# Minibinder substitutions against nicotinamide-nucleotide adenylyltransferase

The target is nicotinamide-nucleotide adenylyltransferase from unclassified Candidatus Altiarchaeales.

Target sequence: MTKRGLVVGRFQPFHFGHMKFIEWVANDINYLIIGIGSSQESHTLNNPFSASERRDMIKKSLGTKIRYEIVEIPDVNDDSRWISHVEDICPAFDLVYTNGEKEKRLFSNRGYSVKSTPFFNKKQYSGTEIRNRMIDNRHWMDLVPQGTIDVLESIDGAGRVRRLYESYTYRD

Starting binder: MTKREQFAEAVKILRKNGTPENLDKAKEAAEALLGSDDEEEYIADKLQVAVNFGSKSALDEALEYVDSL

Folding the sequences together gives this model.
Amino acid sequence: MTKRGLVVGRFQPFHFGHMKFIEWVANDINYLIIGIGSSQESHTLNNPFSASERRDMIKKSLGTKIRYEIVEIPDVNDDSRWISHVEDICPAFDLVYTNGEKEKRLFSNRGYSVKSTPFFNKKQYSGTEIRNRMIDNRHWMDLVPQGTIDVLESIDGAGRVRRLYESYTYRD
Amino acid sequence: MTKREQFAEAVKILRKNGTPENLDKAKEAAEALLGSDDEEEYIADKLQVAVNFGSKSALDEALEYVDSL
């Protein structure tokens, strides 16, 4: 029987920390469901990239090395509904991989087996740091895989982040 | 003082004085509570917005998230 795992992340953008996490999980299971969280968010300062763009980053970075599918998980406004929401959207899964404290609690209380990953959640690879580097015109390309670079170049992703930063000050 | 209380205190200090040092201290306090990159990024993003734009609601959202753990 194939073991099916779930991971959920925002991927704003997809970076090497995410890739290392996913590759580690893939060695533990046969099939991976990758959930794009906050999938409804796009073109905001903290969520600049659409679910479609984030999907493309992941696909171009992972290729065919890993057996997986991607699902888009819109936010819900209630922790008690979130697990049912995930269950409605995702195909069946056996295991959840997360180091997130809230996710561990919610999935465990629902009866799922939850696994933590080894320590590679380094501050080095952070969506916040990458977006800050885009804002400041600092080098960010060595923090992300080539698939992410390809998507970001095609959409002027760093330029989008800078424009969102400049617009945000006027909105508030 | 609990880890949650330490975070709330760091946010209180940051609200009064938005220095890079106080921002880093609030981020470190959140990291002691949080296990995943997404959780840490959510909080770091809110703290950064609060400092960069004077957003009180961003700080309130960060506190609310931690209270919900």

Every structure and outcome here is a computed prediction, not a laboratory measurement.

Design 1. The Ser36Leu variant's predicted affinity falls sharply from that of the starting binder, which remains the incumbent (the best design so far). Binder Ser36 sits in a loop against target Asn99. With leucine there, no reliable binding arrangement emerges, perhaps because the loop lacks room for a larger side chain.

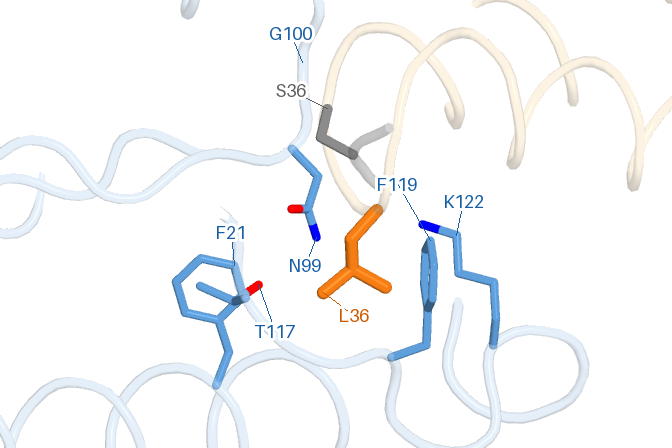
Ser36Leu near target Asn99 and Gly100, with the old side chain gray, the new one orange and target residues blue. Only one of the repeated predictions is pictured each time, with dashes for its possible hydrogen bonds; some don't hold up in repeat predictions, and the text doesn't count them.

Design 2. Glu39His, binder against the target: a large predicted regression from the incumbent. Binder Glu39, in helix 3, rests on target Gly100 and hydrogen-bonds to the backbone of Glu101 and Lys102. The histidine variant cannot be placed with confidence. A flexible carboxylate suits backbone NH groups, and a shorter, mostly neutral ring probably cannot replace it.

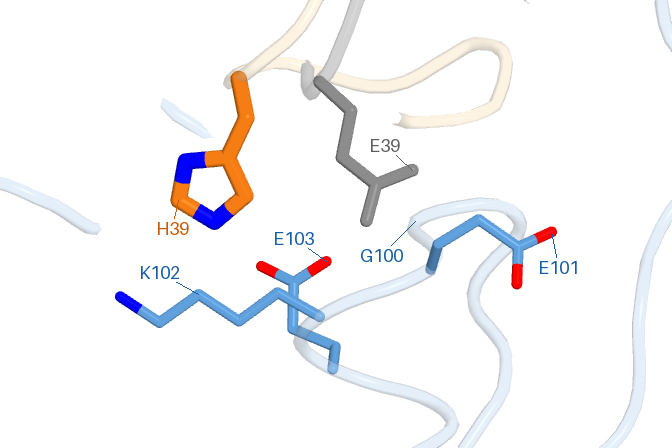
Glu39His beside target Gly100, Glu101 and Lys102.

Design 3. With Asp45Ala in place, modelled binding is far weaker than for the incumbent. Binder Asp45, in helix 3, forms salt bridges with target Arg10 and Arg131, lies against Asn46 and hydrogen-bonds to Thr128. Alanine's methyl group offers none of this polar chemistry, which likely explains why the variant finds no convincing position on the target.

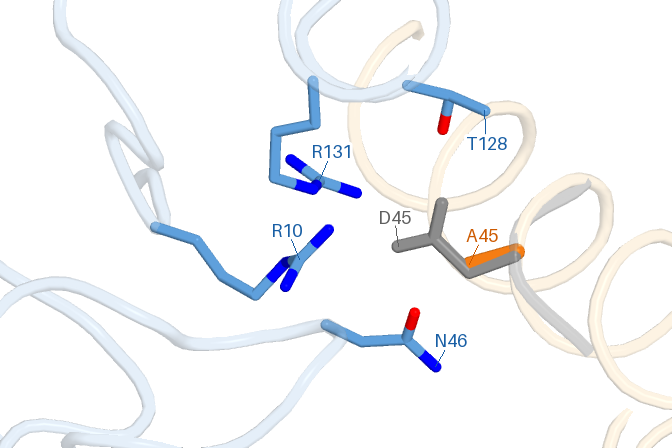
Asp45Ala laid onto the earlier design's pose, with target Arg10, Asn46, Thr128 and Arg131.

Design 4. Carrying Gly35Leu, the binder is predicted to bind more strongly than the incumbent. The loop glycine only grazes target Asn99, Gly100 and Glu101, whereas Leu35 hydrogen-bonds through its backbone to target Lys122. Since the bond comes from the main chain, the benefit may lie in restricting a flexible loop to a useful shape. The substitution is carried forward.

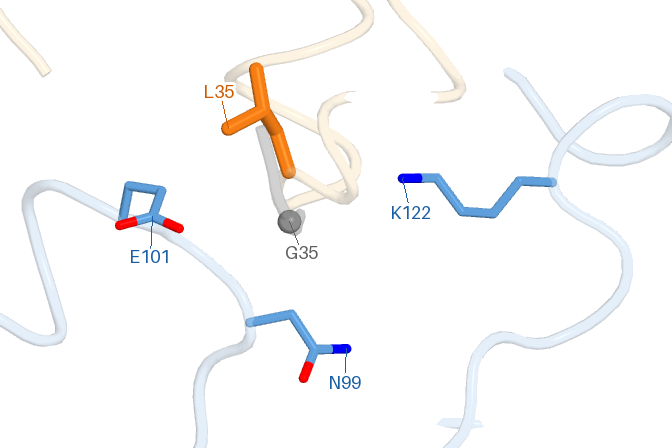
Gly35Leu with target Asn99, Glu101 and Lys122.

Design 5. Introducing Glu31Val into helix 2 increases the binder's computed affinity. The position itself makes little contact: glutamate brushes target Lys123, and valine brushes Lys122. Elsewhere, binder Asp24 gains a salt bridge to target Lys123, while binder Glu28 and Glu40 settle against Lys123 and Lys122, respectively. Target Lys102 loses its backbone hydrogen bond with binder Glu39 and its contact with binder Leu69. The gain may therefore be indirect, arising from a small adjustment in fit. This design becomes the incumbent.

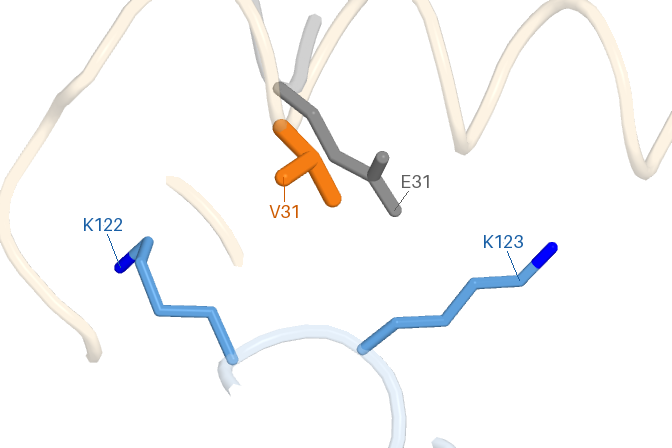
Glu31Val near target Lys122 and Lys123.

Design 6. For Asp37Tyr, predicted binding improves. Binder Asp37, at the start of helix 3, forms a salt bridge with target Lys122. Tyrosine gives that up but fits against target His15, Gly17, His18 and Lys122, and hydrogen-bonds to the backbone of Phe120. A broad ring with a polar tip apparently fills a site that aspartate cannot span. Tyr37 joins Val31 and Leu35 in the incumbent.

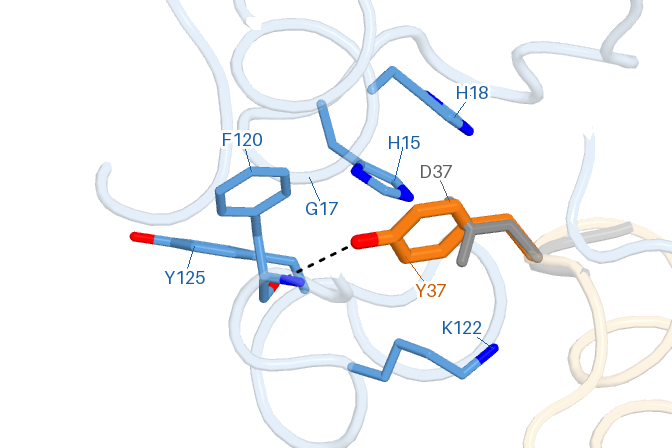
Asp37Tyr among target His15, Gly17, His18, Phe120 and Lys122.

Design 7. The Asp45Glu variant's predicted affinity drops steeply, and the incumbent stands. Glutamate keeps the salt bridges to target Arg10 and Arg131 and the contact with Asn46, but neither touches nor hydrogen-bonds to Thr128. Nearby, binder Glu41 loses its hydrogen bond to target His15 and the one from its own backbone to Thr128, instead engaging Arg131 and the Thr128 backbone. Charge alone seems insufficient here, as the extra methylene probably disturbs a closely fitted polar network.

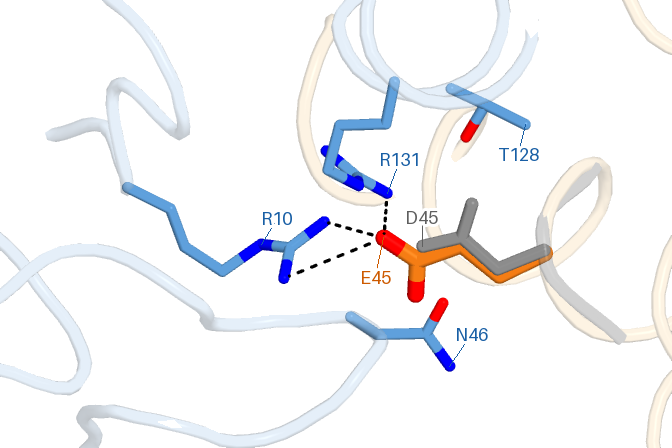
Asp45Glu with target Arg10, Asn46, Thr128 and Arg131.

Design 8. Glu28Asp, binder against the target: essentially no predicted change from the incumbent. In helix 2, binder Glu28 both lies against target Lys123 and forms a salt bridge with it. The shorter aspartate retains only the salt bridge, which appears to be enough with so flexible a partner. The incumbent keeps Glu28.

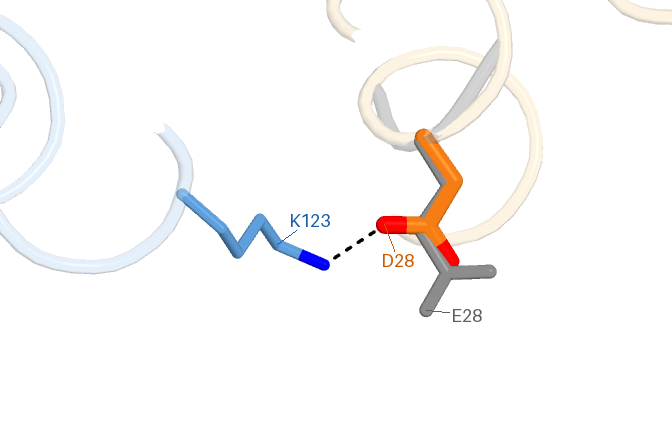
Glu28Asp beside target Lys123.

Design 9. With Leu34Glu in place, expected binding is about the same as for the incumbent. Either residue at this binder loop position leans on target Phe119, so glutamate's methylene groups may stand in for leucine. A hydrogen bond from the backbone of binder Ser57 to target Asp172 disappears without evident cost. Leu34 stays.

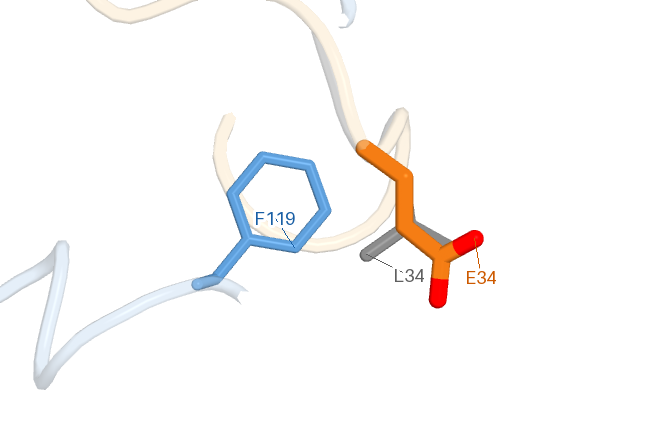
Leu34Glu next to target Phe119.

Design 10. Carrying Ser57Val, the binder is predicted to bind much as the incumbent does. Binder Ser57, in helix 4, hydrogen-bonds to target Asp172 through both backbone and side chain. Valine keeps the backbone bond and replaces the other with simple packing, suggesting that the hydroxyl adds little. The substitution is not retained.

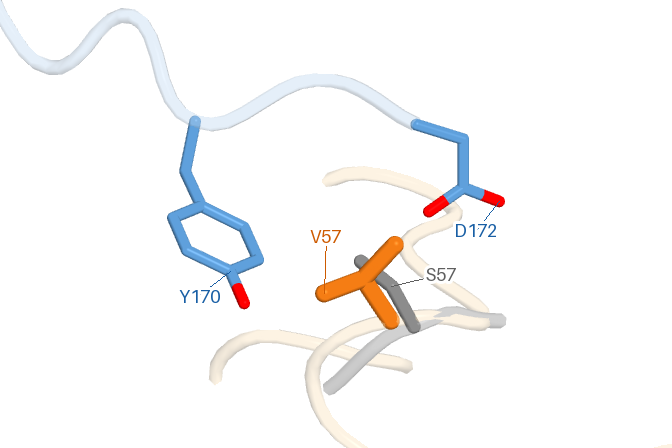
Ser57Val near target Tyr170 and Asp172.

Design 11. Introducing Glu41Gln greatly decreases the binder's modelled affinity. Binder Glu41, in helix 3, forms a salt bridge with target Arg10, touches Ser126, and hydrogen-bonds to His15 and the Gly127 backbone, while its own backbone bonds to Thr128. Glutamine is nearly the same shape, yet yields no dependable complex, which points to the negative charge as the requirement. The incumbent keeps Glu41.

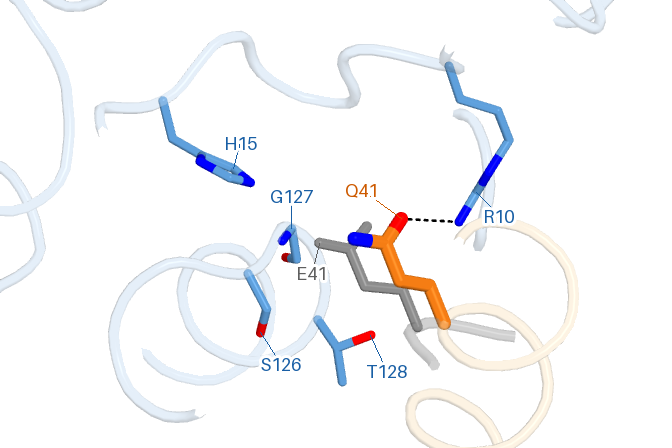
Glu41Gln among target Arg10, His15, Ser126, Gly127 and Thr128.

Design 12. For Glu39Tyr, predicted binding worsens severely, so Glu39 stays. In the current incumbent, this binder glutamate meets target Gly100 and again hydrogen-bonds to the backbone of both Glu101 and Lys102. Tyrosine, like histidine, leaves the binder's placement uncertain. Both results suggest that this stretch of target backbone favors a carboxylate over a ring.

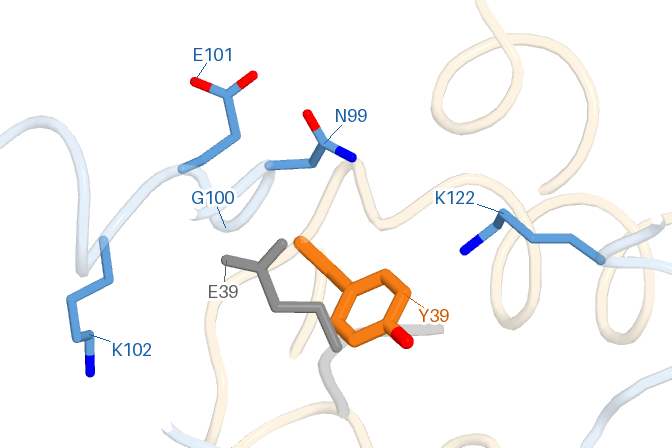
Glu39Tyr laid onto the earlier design's pose, near target Gly100, Glu101 and Lys102.

Design 13. The Asp24Glu variant's computed affinity is roughly maintained. Binder Asp24, in helix 2, now only skims target Lys123, and glutamate makes no lasting contact with the target. Binder Glu40 also stops resting against target Lys122. Position 24 appears too peripheral for its length to matter much, and the incumbent is unchanged.

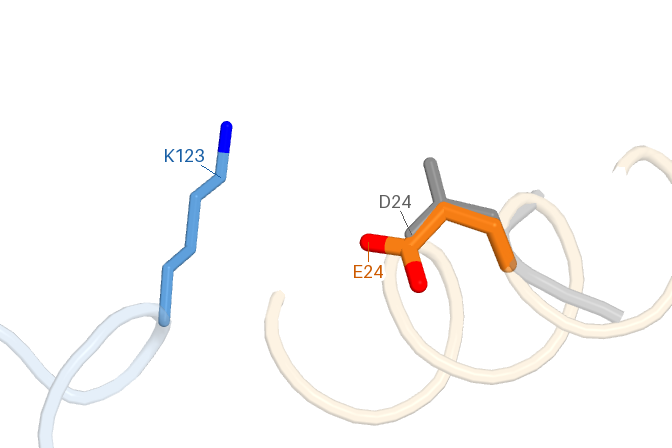
Asp24Glu with target Lys123.

Design 14. Tyr37Asn, binder against the target: a large predicted regression from the incumbent. Tyrosine's contacts with target His15, Gly17, His18, Phe120 and Lys122 vanish, and the binder shifts so that Asn37 touches target Glu103 and bonds to it through the binder backbone. Binder Leu34 leaves target Phe119 for Glu101 and Arg105, binder Leu35 makes a backbone-to-backbone hydrogen bond with target Lys102, and binder Glu28 loses target Lys123. With neither tyrosine's ring nor aspartate's charge, asparagine probably cannot hold the original position. Tyr37 stays.

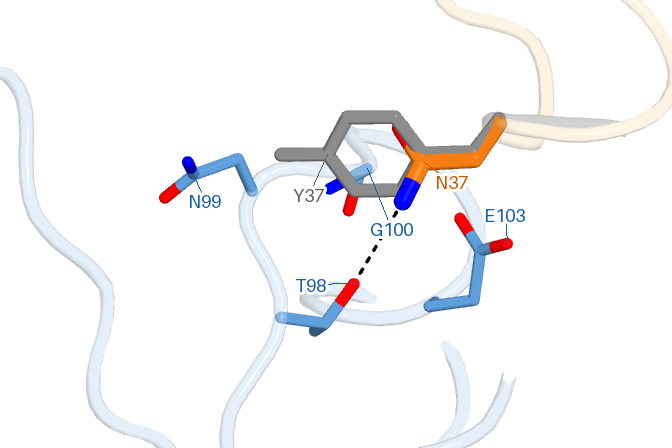
Tyr37Asn with the old binder laid onto the new pose, near target Asn99, Gly100 and Glu103.

Design 15. With Ser36Glu in place, predicted binding is far weaker than for the incumbent, which is retained. The backbone of binder Ser36 now hydrogen-bonds to target Lys122, whereas the glutamate variant has no well-defined binding mode. Nonpolar leucine and charged glutamate both fare badly, so their greater size or the loss of serine's hydroxyl is a plausible cause, though the contacts do not settle which.

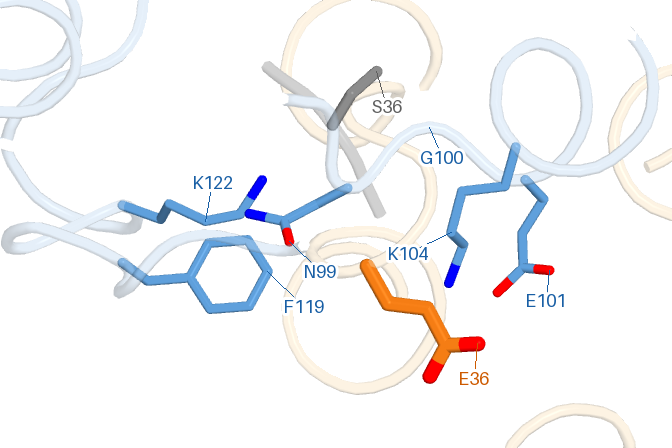
Ser36Glu laid onto the earlier design's pose, near target Asn99, Gly100, Phe119 and Lys122.

The best design overall is design 6, carrying Glu31Val/Gly35Leu/Asp37Tyr. It is predicted to bind far better than the starting binder, with a confidently modelled interface.

Final sequence: MTKREQFAEAVKILRKNGTPENLDKAKEAAVALLLSYDEEEYIADKLQVAVNFGSKSALDEALEYVDSL

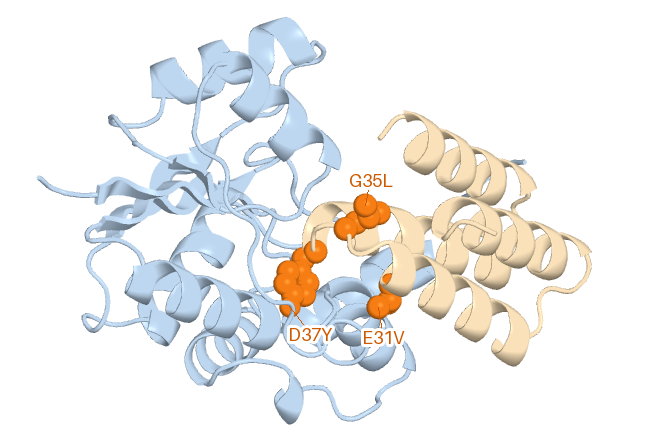
The whole final complex, with the target pale blue, the binder pale orange and the side chains of Glu31Val/Gly35Leu/Asp37Tyr as orange spheres.

Against this target, the predictions favor a binder whose helix 3 presents precisely placed acids and an aromatic anchor. They favor glutamate at 39 for the backbone of target Glu101 and Lys102, glutamate at 41 for target Arg10 and His15, and the shorter aspartate at 45 for target Arg10, Arg131 and Thr128. Tyrosine is the best residue tried at 37, where it reaches target His15, His18 and Phe120. Ahead of this helix, the preferences are a small serine at 36, leucine over glycine at 35 and valine over glutamate at 31, the last two probably acting indirectly.

Binder positions 24, 28, 34 and 57 each tolerate the one alternative tried. The predictions disfavor larger side chains at 36, asparagine at 37, rings at 39, loss of charge at 41 or 45, and extra length at 45, even when the charge is kept.